# Designing a minibinder against a CHC2 zinc finger protein

The target is a CHC2 zinc finger domain-containing protein from Limosilactobacillus fermentum.

Target sequence: MVKDNNYVEQLKGMLPQYLDILGVSTKRPFKCLNPNHMDKTPSMSFDAKDGRHVHCFGCGATLDIFDLIAVNELKSPVIDGPDGKPKVEYSFSEAYNKILQVFNVDAKPILKVNINSLKMNERAN

Starting binder: NYRRFIEALVEFMVEEGDISKEEARRILRELGDKRLRNMAEYLKKNGPELVYEFLRDYLKWLKAQ

Predicted complex (target, then binder):
């Protein structure tokens, strides 16, 4: 259970790698990845401060790697959330398994790197 | 008022020399109310850094059109 949470957090840190697969540069704004938002201007940006989400200033979507996998690979719907902001509806297990397929990764392989990263973050705080 | 937060940030960008006063007026005119509201909400929750970077890069995009 604790190992599963650490591994999930390591996968969330792979958002830049997934954006690269999508052909999206993290160094400048890009067109919104919410399929319900027909973005003619680049309204979405990667937040390098945490490295774990993108945000659209046009439609208000804040999306992590699980959200983007669900939208792009599973074709999951995007609905209006309770706060009026876009929300992706998906099964966690389906998105998790899809991330493993996209990155060609076993259920176990990244645990060492995640542990070291967490130790450094704890000391920085 | 969400608009005041973004106007203050844009004025700070002018004071820092990152944009001109004319460029600041153009940004505020072109973004529209919905984007300004979303930016202000994001700025209040997460700090100004992403909004600052976005506004600077949005101006570059406007100039390229």
């Amino acid at each position: 259970m604790v190992k599963d949470n650490n591994y999930v957090e390591q996968l969330k840190g792979m958002l830049p790698q997934y954006l690269d697969i999508l052909g999206v540069s993290t160094k400048r704004p890009f067109k919104c990845l919410n399929p319900n938002h027909m973005d003619k201007t680049p309204s979405m940006s990667f937040d390098a401060k945490d490295g774990r989400h993108v945000h659209c200033f046009g439609c208000g979507a804040t999306l992590d790697i699980f959200d983007l996998i669900a939208v792009n690979e599973l074709k999951s719907p995007v609905i209006d959330g309770p706060d009026g902001k876009p929300k992706v509806e998906y099964s966690f297990s389906e998105a998790y398994n899809k991330i493993l397929q996209v990155f060609n990764v076993d259920a176990k392989p990244i645990l060492k790197v995640n542990i070291n990263s967490l130790k450094m973050n704890e000391r920085a705080n | 008022n969400y608009r005041r937060f973004i106007e203050a940030l844009v004025e700070f960008m002018v004071e820092e020399g990152d944009i001109s006063k004319e460029e600041a007026r153009r940004i505020l005119r072109e973004l529209g109310d919905k984007r300004l509201r979303n930016m202000a909400e994001y700025l209040k929750k997460n700090g100004p850094e992403l909004v600052y970077e976005f506004l600077r890069d949005y101006l570059k995009w406007l100039k390229a059109q």

Every structure and binding outcome here comes from computation rather than experiment.

## Round 1

What happens when the binder changes from L to K at position 50, in helix 4?

Result: The variant underperforms the starting design in silico. L50 rests against target S45, D47 and F57, whereas the lysine variant has no reliable predicted pose. A charged side chain probably suits the F57 ring less well, even with acidic D47 nearby.

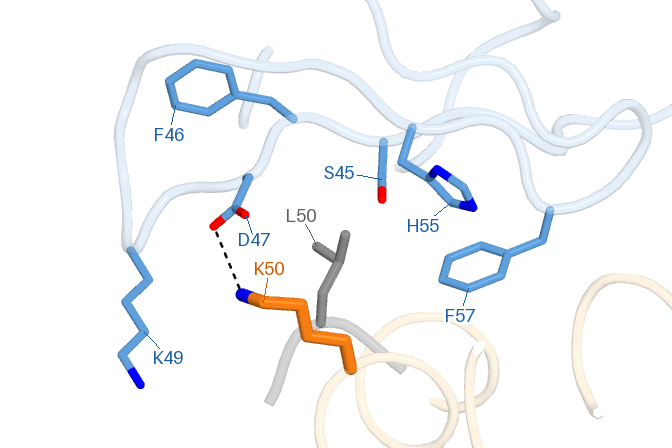
L to K at binder position 50 near target S45, D47 and F57, with the old side chain gray, the new one orange and target residues blue. These views use one predicted model apiece and draw its polar contacts as dashes; the discussion ignores those that don't recur across predictions.

## Round 2

How does R to I at position 35, in helix 3, fare?

Result: It underperforms in silico. R35 hydrogen-bonds to target T41, and with isoleucine the binder cannot be placed with confidence. The shorter, branched side chain cannot make that bond and may lack the reach to find another contact.

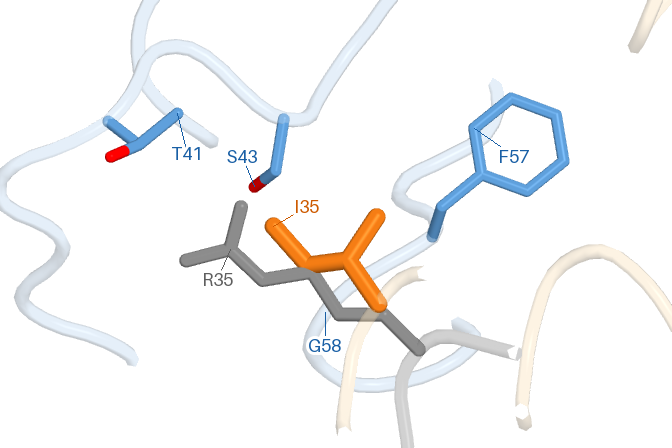
R to I at binder position 35, with target T41, S43, F57 and G58.

## Round 3

What follows from K to E at position 34 together with D to M at position 57?

Result: In silico, the pair underperforms the incumbent. Binder K34, in helix 3, only grazes target F57 and G58, while binder D57, in helix 4, lies against target P29. The variant's placement is uncertain, and both substitutions alter charge, so neither can be singled out.

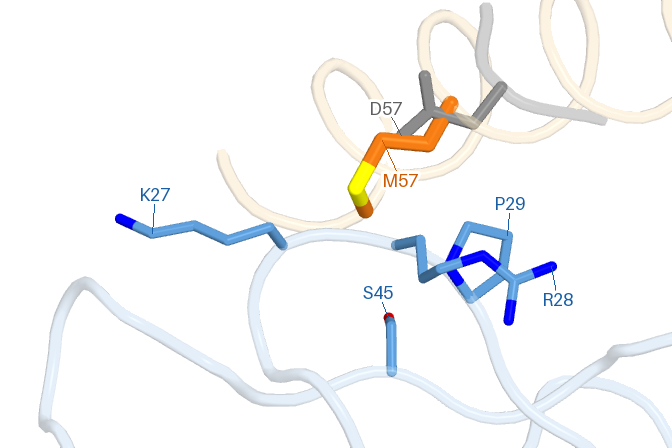
D to M at binder position 57, with target K27, R28 and P29.

## Round 4

What is the effect of M to S at position 39 with R to K at position 56?

Result: This combination underperforms by a wide margin in silico. M39, in helix 3, leans on target F57, and R56, in helix 4, has no lasting target contact. No dependable pose emerges, leaving it unclear whether one substitution or their pairing is responsible.

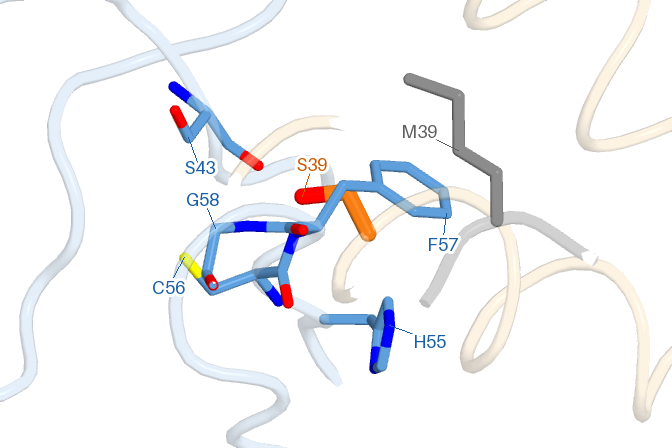
M to S at binder position 39, overlaid on the earlier design's pose, with target S43, H55 and F57.

## Round 5

How does the binder respond to M to L at position 39 and L to G at position 50?

Result: The variant underperforms in silico. Both original residues touch target F57, and the new complex is not predicted confidently. Glycine removes the side chain that also meets target S45 and D47, and it tends to destabilize helices. That is a plausible cause, although leucine at 39 may contribute.

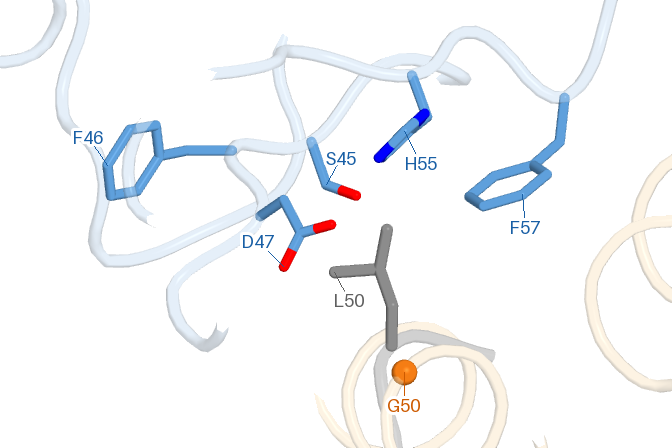
L to G at binder position 50, with target S45, D47 and F57.

## Round 6

What does F to V at position 54, in helix 4, do?

Result: Valine underperforms phenylalanine in silico. F54 spans target P29, S43 and F57, but V54 reaches only F57. Elsewhere, binder N38 gains a hydrogen bond to target K85 and loses one to the G58 backbone, and binder Y42 loses its bond to target H53. The broad ring seems to cover a surface that valine cannot.

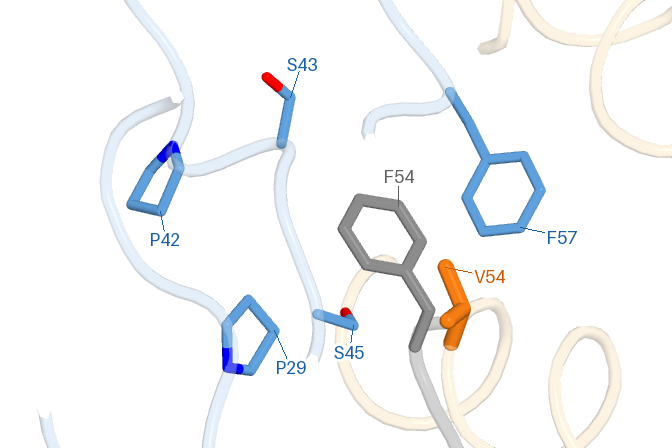
F to V at binder position 54, with target P29, S43 and F57.

## Round 7

How does M to I at position 39 fare alone?

Result: In silico it underperforms. Methionine contacts target F57, while the isoleucine variant yields no trustworthy pose. Both are hydrophobic, so shape may be the issue: isoleucine's branch next to the backbone could fit poorly here.

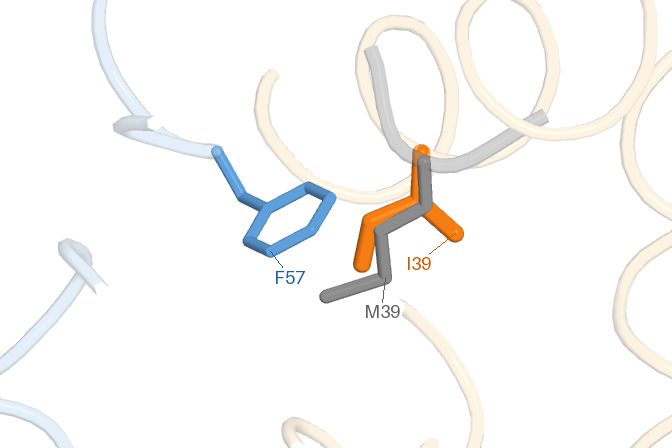
M to I at binder position 39, with target F57.

## Round 8

What comes of R to M at position 35?

Result: Methionine outperforms arginine in silico, and this variant becomes the incumbent. The hydrogen bond to target T41 gives way to packing against target F57. Binder N38 also gains a hydrogen bond to target K85, and binder E49 settles against target K49. Given round 2, hydrophobicity alone seems insufficient, and a long, flexible, uncharged chain may be what fits.

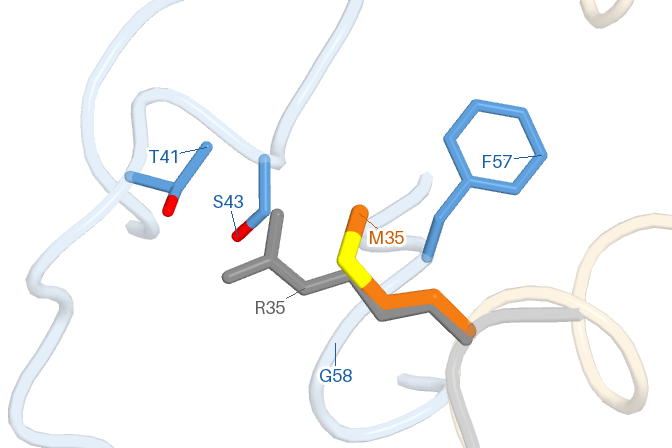
R to M at binder position 35, with target T41, S43 and F57.

## Round 9

With M35 in place, what does D to M at position 57 do?

Result: It underperforms the incumbent heavily in silico. Aspartate touches only target P29, while methionine reaches K27 and R28 as well. However, binder N46 loses its backbone hydrogen bond to target K49, and binder L50 parts from target S45. The wider contact may shift the binder, and it removes a negative charge near two basic target residues.

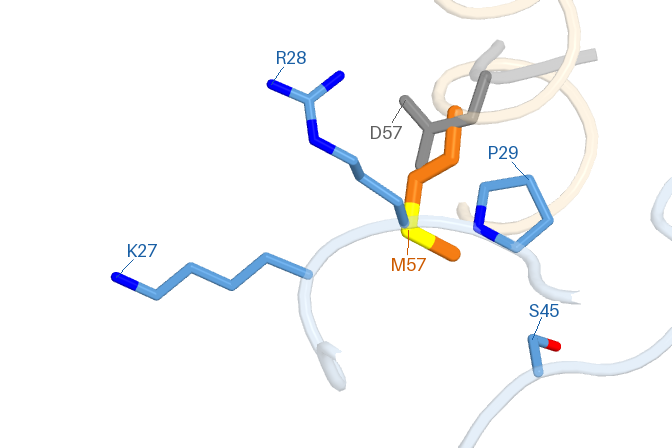
D to M at binder position 57, with target K27, R28 and P29.

## Round 10

How does L to M at position 50 compare with the incumbent?

Result: The substitution underperforms in silico. M50 keeps target S45 and D47 but trades F57 for H55. Binder M35 picks up target S43, yet target K49 loses its hydrogen bond with binder N46 and its packing and salt bridge with binder E49. Leucine's shape appears to seat this part of the binder better.

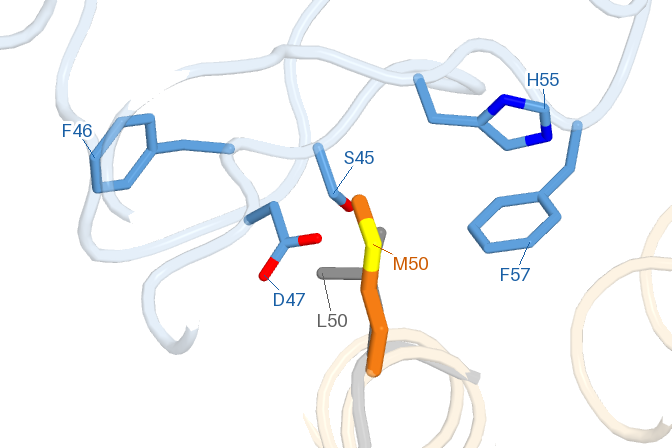
L to M at binder position 50, with target S45, D47, H55 and F57.

## Round 11

What happens with E to N at position 16 and M to S at position 39?

Result: The pair outperforms the incumbent by a wide margin in silico and replaces it. Position 16, in helix 1, has no persistent target contact before or after. S39 still touches target F57, binder M35 gains target S43, and binder Y42 comes off F57.

A smaller residue at 39 may let its neighbors resettle, but serine also appears in round 4, with a different partner and R35 still present. Any benefit therefore seems to depend on context, and neither substitution earns sole credit.

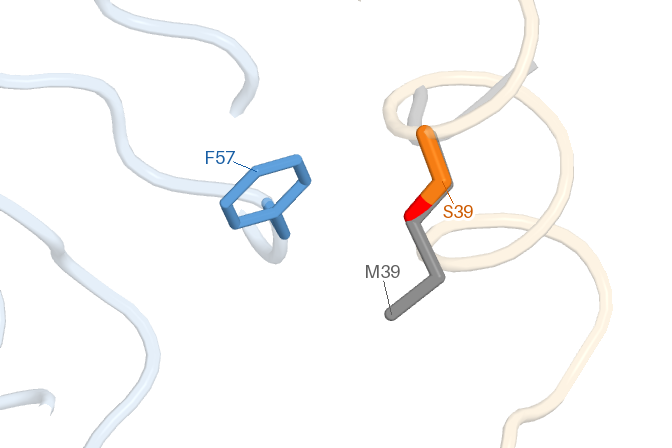
M to S at binder position 39, with target F57.

## Round 12

What does M to R at position 35 do in this new setting?

Result: Arginine underperforms sharply in silico. In the incumbent, M35 lies against target S43 and G58, and restoring arginine leaves the binding pose unresolved. Consistent with round 8, this spot seems to favor uncharged packing over a possible hydrogen bond to target T41.

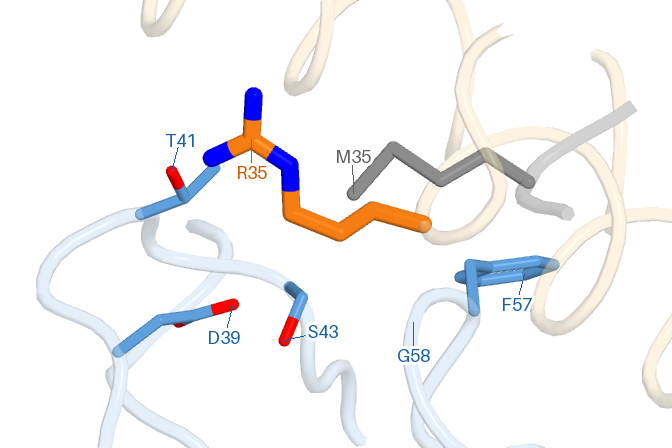
M to R at binder position 35, overlaid on the earlier design's pose, with target T41, S43 and G58.

## Round 13

What follows from E to D at position 49 plus D to M at position 57?

Result: Together they underperform in silico. Binder E49, in helix 4, packs against target K49 and forms a salt bridge with it, whereas the shorter D49 only brushes it. M57 adds target R28 to the P29 contact, and binder M35 loses target S43. Either substitution could account for the decline.

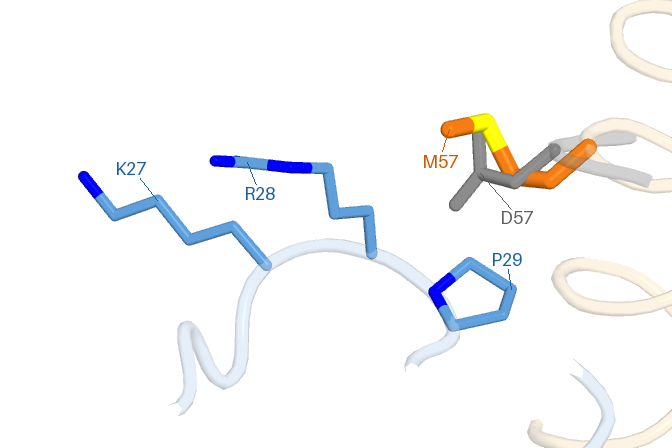
D to M at binder position 57, with target K27, R28 and P29.

## Round 14

How does N to I at position 46 fare alongside D to M at position 57?

Result: In silico, the variant greatly underperforms the incumbent. N46, in helix 3, makes a backbone hydrogen bond with target K49, and binder D57 meets target P29. With both replaced, the prediction settles on no convincing arrangement. Isoleucine might disturb the local backbone, but its effect cannot be separated from methionine's.

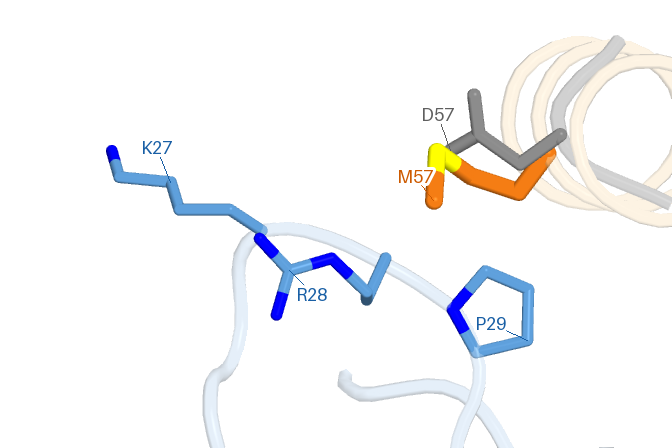
D to M at binder position 57, overlaid on the earlier design's pose, with target K27, R28 and P29.

## Round 15

What is the effect of M to Q at position 13 with E to D at position 49?

Result: The pair underperforms substantially in silico. D49 keeps the salt bridge to target K49 but loses glutamate's packing. Position 13, in helix 1, makes no regular target contact as either residue. So modest a contact change hardly explains the drop, and glutamine may be affecting the binder's own fold.

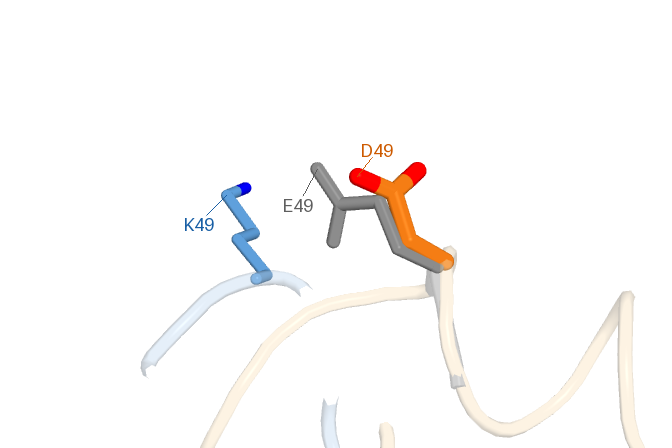
E to D at binder position 49, with target K49.

## Round 16

What does D to M at position 57 do alone in the present incumbent?

Result: It underperforms by a large margin in silico. Methionine touches target P29 just as aspartate does, and binder M35 loses target S43. The contacts explain little, but as in round 9, the lost negative charge near target K27 and R28 may matter. This substitution alone could account for round 14's outcome.

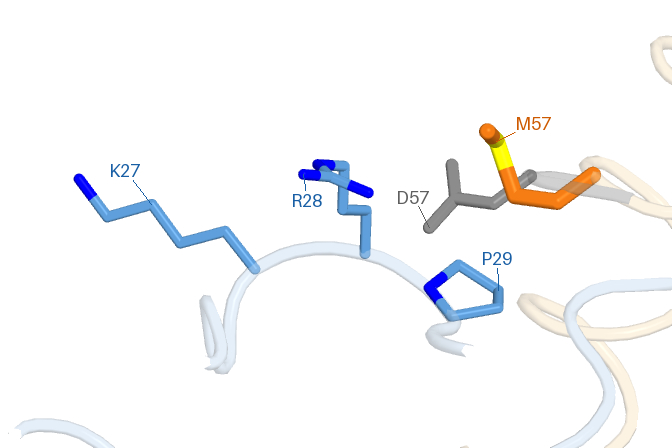
D to M at binder position 57, with target K27, R28 and P29.

## Round 17

How does the design respond to F to A at position 54?

Result: Alanine underperforms severely in silico. F54 bridges target P29, S43 and F57, and without the ring no credible pose is found. Together with round 6, this suggests that the site needs a large side chain.

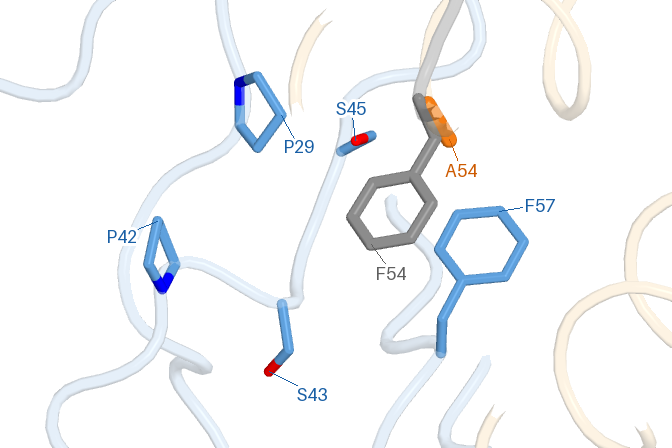
F to A at binder position 54, overlaid on the earlier design's pose, with target P29, S43 and F57.

## Round 18

What happens with N to V at position 38, in helix 3?

Result: In silico, valine underperforms asparagine by a long way. N38 packs against target F57 and hydrogen-bonds to the backbone of F57 and G58, as well as to K85. The variant cannot be positioned reliably, probably because valine's side chain makes none of those bonds.

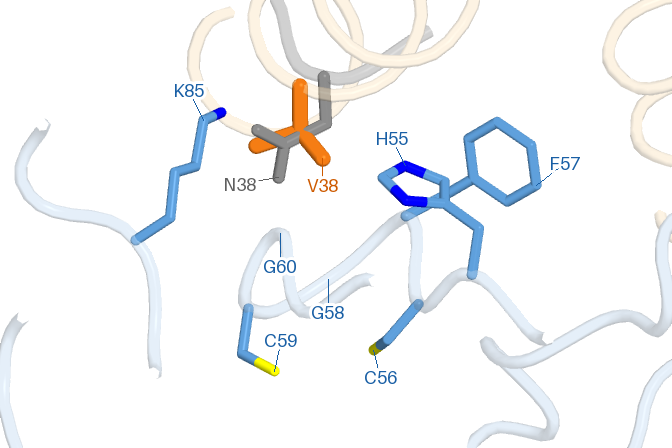
N to V at binder position 38, overlaid on the earlier design's pose, with target F57, G58 and K85.

## What the predictions favor

The best design comes from round 11 and carries R to M at position 35, E to N at position 16 and M to S at position 39. It far outperforms the start in silico, with a confidently predicted interface.

Final binder: NYRRFIEALVEFMVENGDISKEEARRILRELGDKMLRNSAEYLKKNGPELVYEFLRDYLKWLKAQ

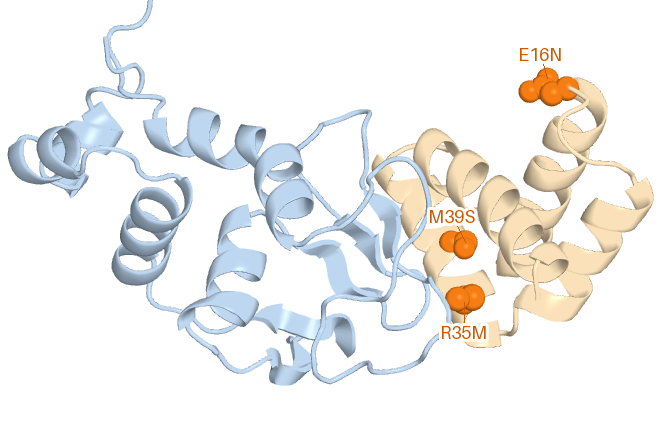
The final complex, with the target pale blue, the binder pale orange and side chains that differ from the start as orange spheres.

The predicted interface centers on target F57, a loop residue that binder helices 3 and 4 meet through N38, S39, L50, V51 and F54. The predictions favor a large aromatic ring at 54, leucine at 50, a flexible uncharged chain at 35, and an amide at 38 to bond with the loop's backbone. Serine at 39 is favored only as tested, alongside N16 and M35.

Around this center, the predictions favor keeping the binder's acidic residues: D57 near target K27 and R28, and, less certainly, E49 against target K49. Binder E41 forms a salt bridge with target K85, binder Y42 meets target D47 and H55, and binder Y58 and W61 cover target T41, though none of these four is varied.

The computed outcomes argue against shrinking binder position 54, lysine or methionine at 50, arginine or isoleucine at 35, isoleucine at 39 and valine at 38. They also disfavor methionine at 57, even when it touches more of the target.